Mutating a minibinder against a Marinococcus DUF5839 protein

The starting design is an 86-residue minibinder that lays two helices and a loop across strands and loops of its target, a DUF5839 family protein from Marinococcus. All structures and binding changes here are computed from modelled interfaces, and none is measured.

The target sequence, possibly one domain of the protein: MKTNNTIAAYHIFRRDENGAPVLNTNRLYHWNIPKRLREEPIQPGDIVQVPTKKGRRSVLVMKVFREDIEETGREYKKVIKVLERAPETNPQES

The starting binder: DEERRARRLQREARELFREIDREIDRIERRIRRERRRGGSRRRIRRLERLREELVNLAVRLREYWGTEQAESVREDFERVVRELDQ

Backbone model:
């Protein structure tokens, strides 16, 4: 099964007065998507919690893709959980 | 009908978000090239400003995700792209 396994995201260092994320835009960083988070796949625009050198941080997902990590040998730390999905305005039928 | 409209708007927002991300990547590559050549600090600062504007558009798009108000974000995005092409 070939699912997306990698995100690229900006760190969020705070929220402004309207609740909008204020980003650290210096660099995109990468994290692995664990299988438990693939049932409801992460999308660009989601905010997720990730481990960093300074502890757990929120990041704004810019890209979701599949990297062939068996060929690259890269080991990214794993996304911890989804914090906020990109907003939806469509009411669900019950 | 309402659900079909929402799905269309969601697809359009996702597409615009990817377009913004691609332009950010292009600007970043251009900034790296300018820095390697010892290029104009004025030109580099202009590119950095435009990059920041694009990132702010991605944030704004998230706020309007899947709504008709996202059109204002597309309009601003296209203005930035035109400025980059000058």
């Amino acid at each position: 099964m070939k699912t997306n396994n990698t995100i690229a995201a900006y760190h969020i260092f705070r929220r402004d007065e309207n609740g909008a994320p204020v980003l650290n835009t210096n660099r995109l960083y990468h994290w692995n998507i664990p299988k438990r988070l693939r049932e409801e796949p992460i999308q660009p625009g989601d905010i997720v919690q990730v481990p960093t050198k300074k502890g757990r941080r929120s990041v704004l997902v810019m890209k979701v893709f599949r990297e062939d990590i068996e060929e690259t040998g890269r080991e990214y730390k794993k996304v911890i959980k989804v914090l906020e999905r990109a907003p939806e305005t469509n009411p669900q039928e019950s | 009908d309402e659900e079909r409209r929402a799905r269309r708007l969601q697809r359009e927002a996702r597409e615009l978000f990817r377009e913004i991300d691609r332009e950010i990547d292009r600007i970043e590559r251009r900034i790296r090239r300018e820095r390697r050549r010892g290029g104009s600090r004025r030109r580099i600062r202009r590119l950095e400003r435009l990059r920041e504007e694009l990132v702010n558009l991605a944030v704004r798009l998230r706020e309007y995700w899947g709504t008709e108000q996202a059109e204002s974000v597309r309009e601003d995005f296209e203005r930035v792209v035109r400025e980059l092409d000058q």

The binder's first helix sets F17, D21 and D25 against a target surface formed by P44, G45, M62 and K63. Its second helix runs from target Y10 and T25, past P21 and L23, toward G45 and E84, and the following loop meets target A86 and P87. Each mutant is compared with the baseline, the best design so far.

The first mutation, W65->L, replaces the binder's loop tryptophan, which rests on target A86 and P87. The prediction is that it weakens binding greatly. The mutant has no reliable bound position, perhaps because leucine cannot reproduce the broad indole surface. W65 stays.

In the first helix, D25->M replaces an aspartate that forms a salt bridge with target K63. Once it is made, the binder is expected to grip more loosely than the baseline does. Its placement becomes uncertain, plausibly for want of the charge pair, and D25 is kept.

W65->Y puts a different aromatic residue where tryptophan meets target A86 and P87. The predicted change in binding is a large decrease. No convincing complex emerges, which suggests that aromatic character is insufficient without tryptophan's size and shape. The starting design remains the baseline.

Correction of order is not needed for the comparison: each of these mutants derives from that same design.

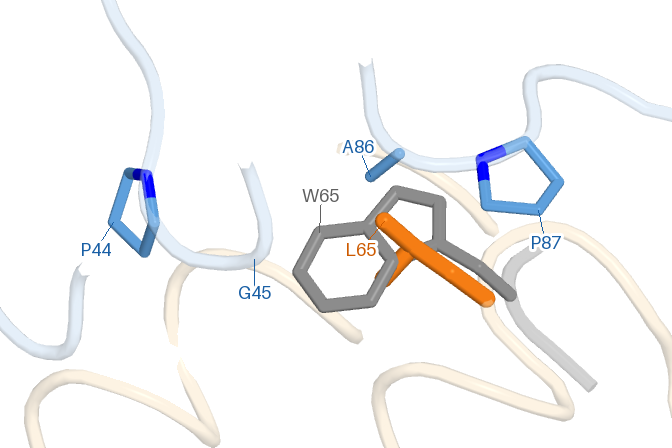
W65->L near target P44, G45, A86 and P87, with the old side chain gray, the new one orange and target residues blue. Here and below, any dashes link polar atoms that lie close in one sampled model; a bond that most other predictions lack is treated as absent in the text.



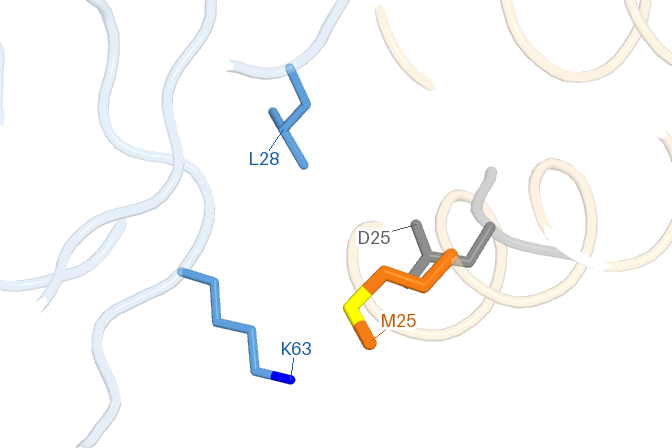
D25->M near target L28 and K63.



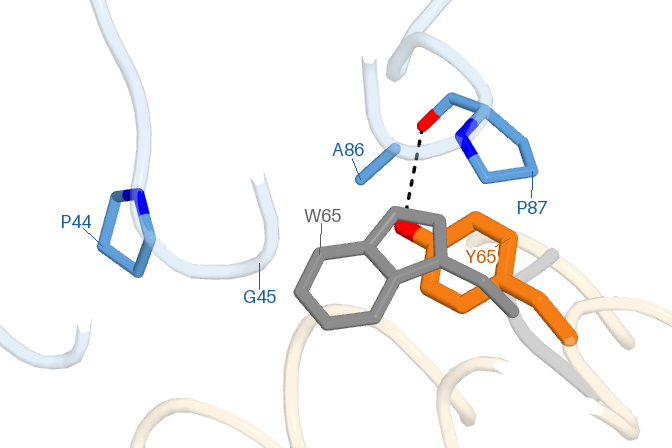
W65->Y beside target P44, G45, A86 and P87.

In the second helix, V55->I enlarges a valine lying against target Y10 and T25. What this does to predicted binding is strengthen it greatly. Isoleucine has the same partners, so its extra carbon probably fills the space between them more snugly. This mutant becomes the baseline.

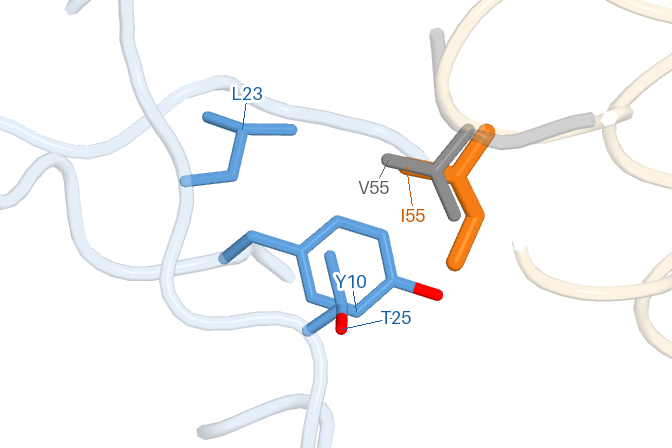
V55->I with target Y10, L23 and T25.

One turn away, R51->L replaces an arginine that hydrogen-bonds to the backbone of target T25. Once it is introduced, the design becomes a much weaker binder in the model. It cannot be placed with confidence, possibly because leucine's side chain has no donor for that bond. R51 stays.

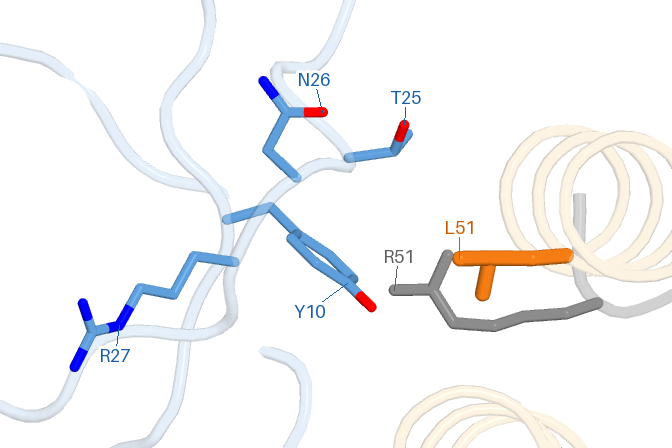
R51->L with target Y10, T25, N26 and R27.

E52->A trims the neighboring glutamate, which also hydrogen-bonds to target T25. The expectation is that it weakens binding. Alanine makes no lasting contact with the target, so the lost bond is a likely cause. The mutation is dropped.

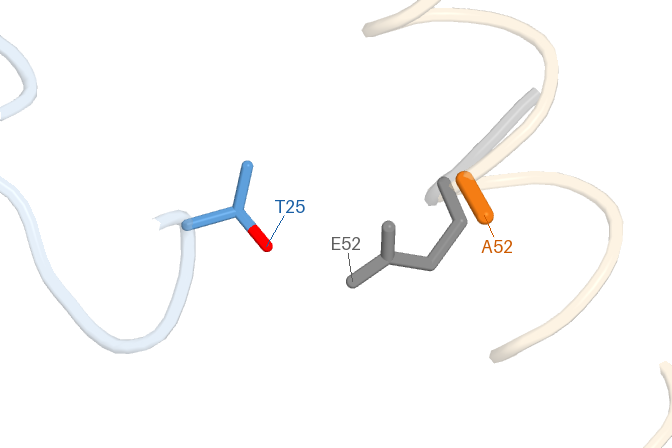
E52->A beside target T25.

Farther along the second helix, R62->I replaces an arginine that hydrogen-bonds to the target backbone at G45 and E84, leans on I47 and forms a salt bridge with E84. With this change, the binder is predicted to grip far more loosely than the baseline. No dependable pose is found. A short hydrocarbon presumably cannot replace arginine's reach, charge and hydrogen bonds, and R62 is retained.

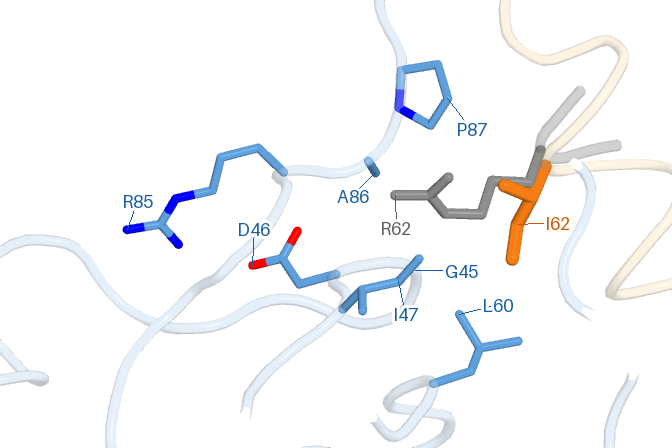
R62->I among target residues including G45, I47, L60 and P87.

E52->D shortens the glutamate bonded to target T25 while preserving its charge. The computed change in binding is a large decrease. Aspartate still bonds to T25, but binder R51 loses its bond to that residue's backbone. The shorter side chain may hold its partner only by disturbing the local geometry. E52 stays.

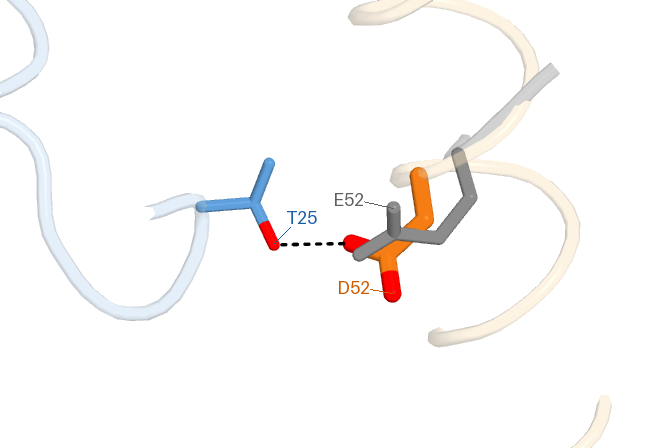
E52->D next to target T25.

In the first helix, D21->Y replaces an aspartate that lies against target M62 and K63 and pairs with the lysine's charge. Its modelled effect is to weaken binding. Tyrosine touches both residues, and binder E28 gains a hydrogen bond to target Y10, but this apparently does not repay the lost salt bridge. The baseline is unchanged.

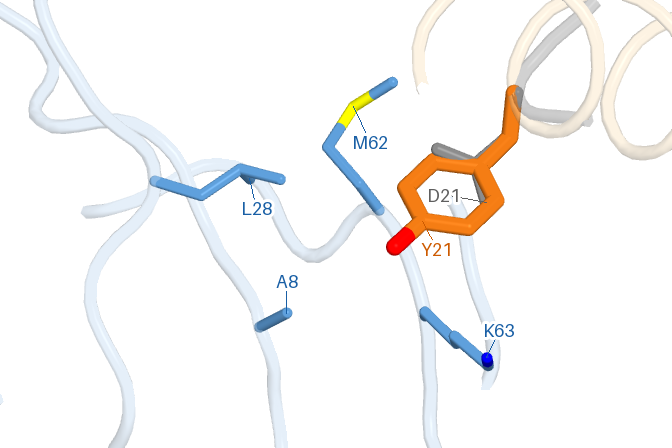
D21->Y with target A8, L28, M62 and K63.

R51->K exchanges the arginine bonded to the target's T25 backbone for another positive residue. Once it is introduced, the design is predicted to be a weaker binder. Lysine only grazes target Y10, T25 and N26, and binder E52 loses its bond to T25. Charge alone seems insufficient, and these adjacent binder residues appear to support each other. R51 is kept.

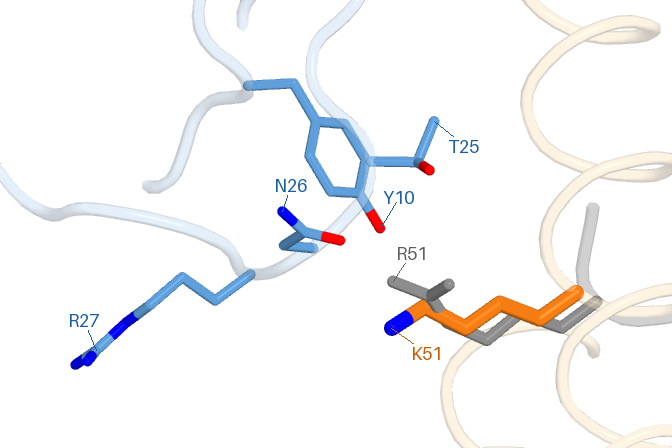
R51->K near target Y10, T25, N26 and R27.

I24->V removes a carbon from a first-helix residue that just brushes target Y10 and M62. The prediction is that it strengthens binding. Valine retains only a faint contact with Y10, so the contacts do not explain the gain. V24 joins I55 in the baseline.

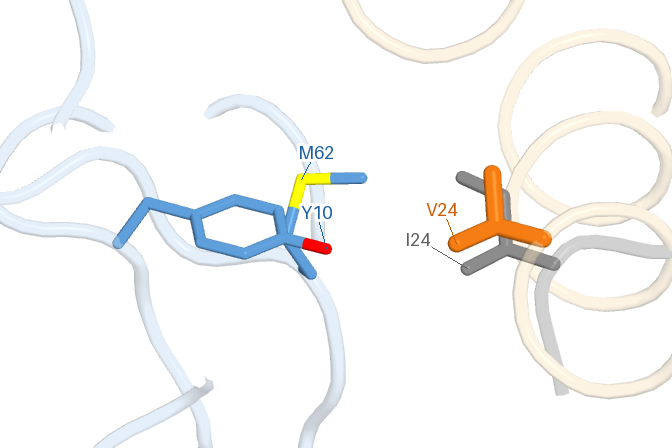
I24->V with target Y10 and M62.

R7->E reverses a charge early in the first helix, where arginine has no persistent target contact. Once it is made, the binder is expected to grip about as tightly as the baseline. Glutamate also finds no steady partner, which probably explains the indifference. The mutation is not carried forward.

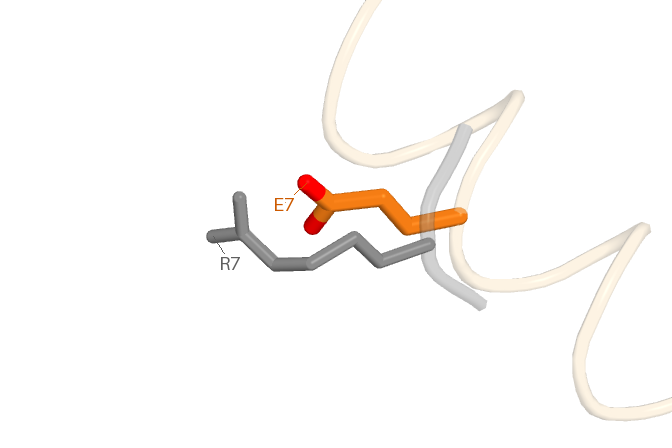
R7->E, with no target residue close enough to draw.

G66->S adds a side chain to a loop glycine whose backbone hydrogen-bonds to target T89. The computed binding shows essentially no change. Serine merely skims T89, suggesting that the bond contributes little. G66 stays.

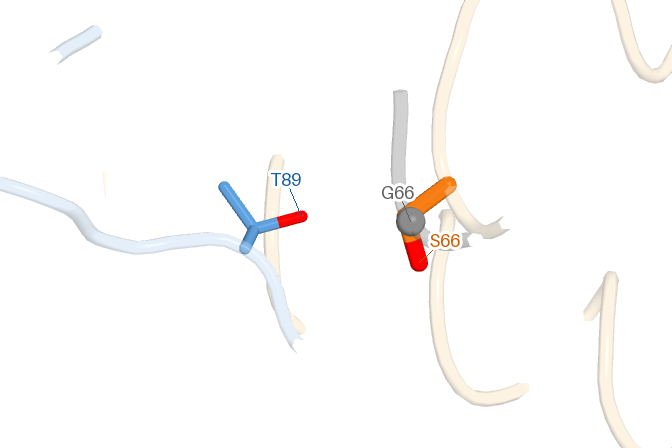
G66->S beside target T89.

I55->W puts a double ring in place of the isoleucine seated against target Y10 and T25. What it does to modelled binding is weaken it greatly. The complex has no trustworthy arrangement. A site that favors isoleucine over valine may still lack room for tryptophan, and I55 is retained.

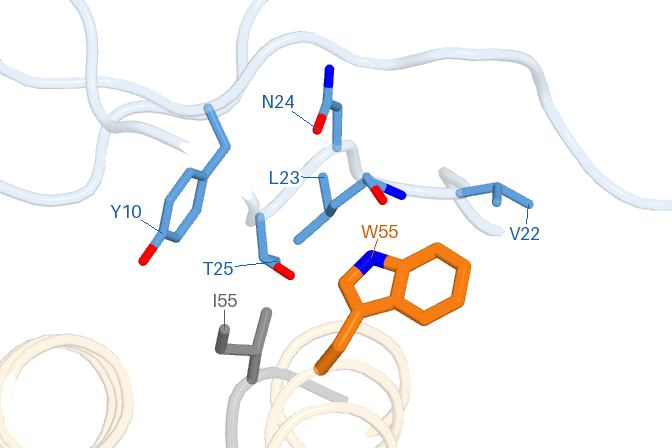
I55->W among target Y10, V22, L23, N24 and T25.

E52->N substitutes a shorter, neutral amide for the glutamate, which in this baseline both touches and hydrogen-bonds to target T25. With it, the design becomes a weaker binder in the model. Asparagine keeps the bond but loses the packing. Together with the alanine and aspartate mutants, this suggests that glutamate's length matters, and E52 stays.

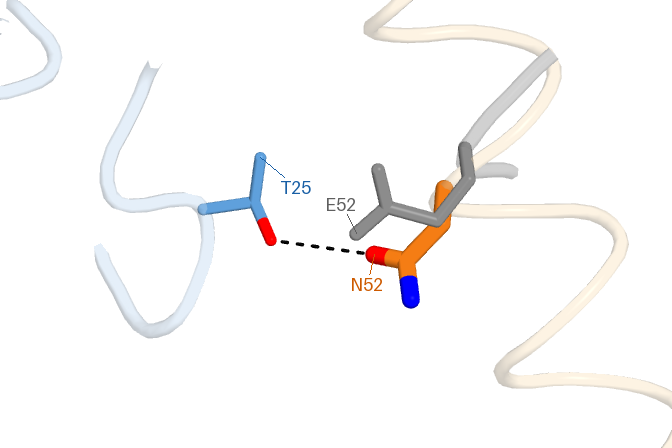
E52->N with target T25.

In the second helix, E63->M replaces a glutamate that scarcely reaches target A20. The expectation is that it strengthens binding. Methionine settles against target G19, A20 and P21, where a flexible, nonpolar chain probably fits better than a charged one. Elsewhere, binder F17 gains contact with target L60, and binder R62 with target G45 and L60. Binder A6 loses contact with target T89, and binder W65 loses a hydrogen bond to the target's P87 backbone. The mutation is kept.

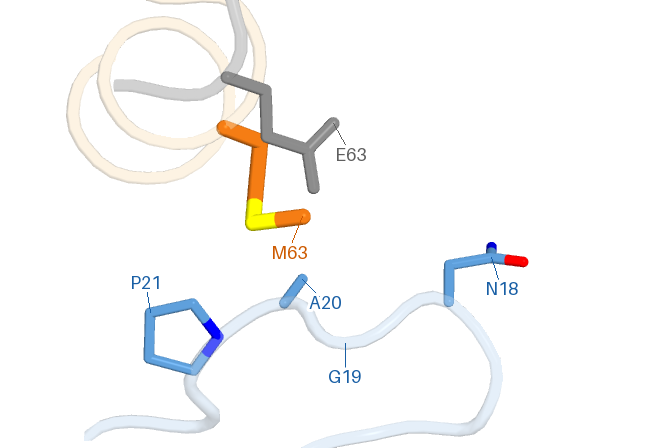
E63->M with target N18, G19, A20 and P21.

The best design combines V55->I, I24->V and E63->M. It is predicted to bind far better than the starting design, and its interface is modelled with confidence.

Its sequence is: DEERRARRLQREARELFREIDREVDRIERRIRRERRRGGSRRRIRRLERLREELINLAVRLRMYWGTEQAESVREDFERVVRELDQ

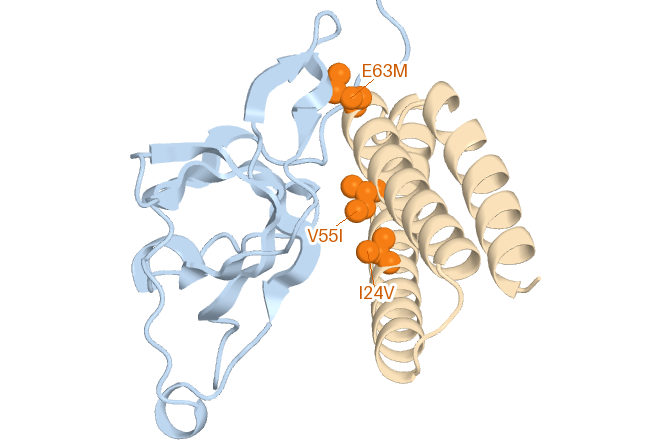
The final complex, with the target pale blue, the binder pale orange and the side chains from I24->V, V55->I and E63->M as orange spheres.

For this target, the predictions favor closely fitted nonpolar side chains on the binder: isoleucine at 55 against target Y10 and T25, methionine at 63 against target G19 through P21, and tryptophan at 65 over target A86 and P87. They also prefer valine to isoleucine at 24, for unclear reasons. Binder F17 and V59 add packing, although neither is tested by mutation.

Among polar residues, the predictions favor aspartates at binder positions 21 and 25 facing target K63, arginine at 51 and glutamate at 52 bonded to target T25, and arginine at 62 reaching target G45 and E84. They argue against trading these for hydrophobic residues, shortening 51 or 52 even with the charge preserved, shrinking 65, or enlarging 55 to tryptophan.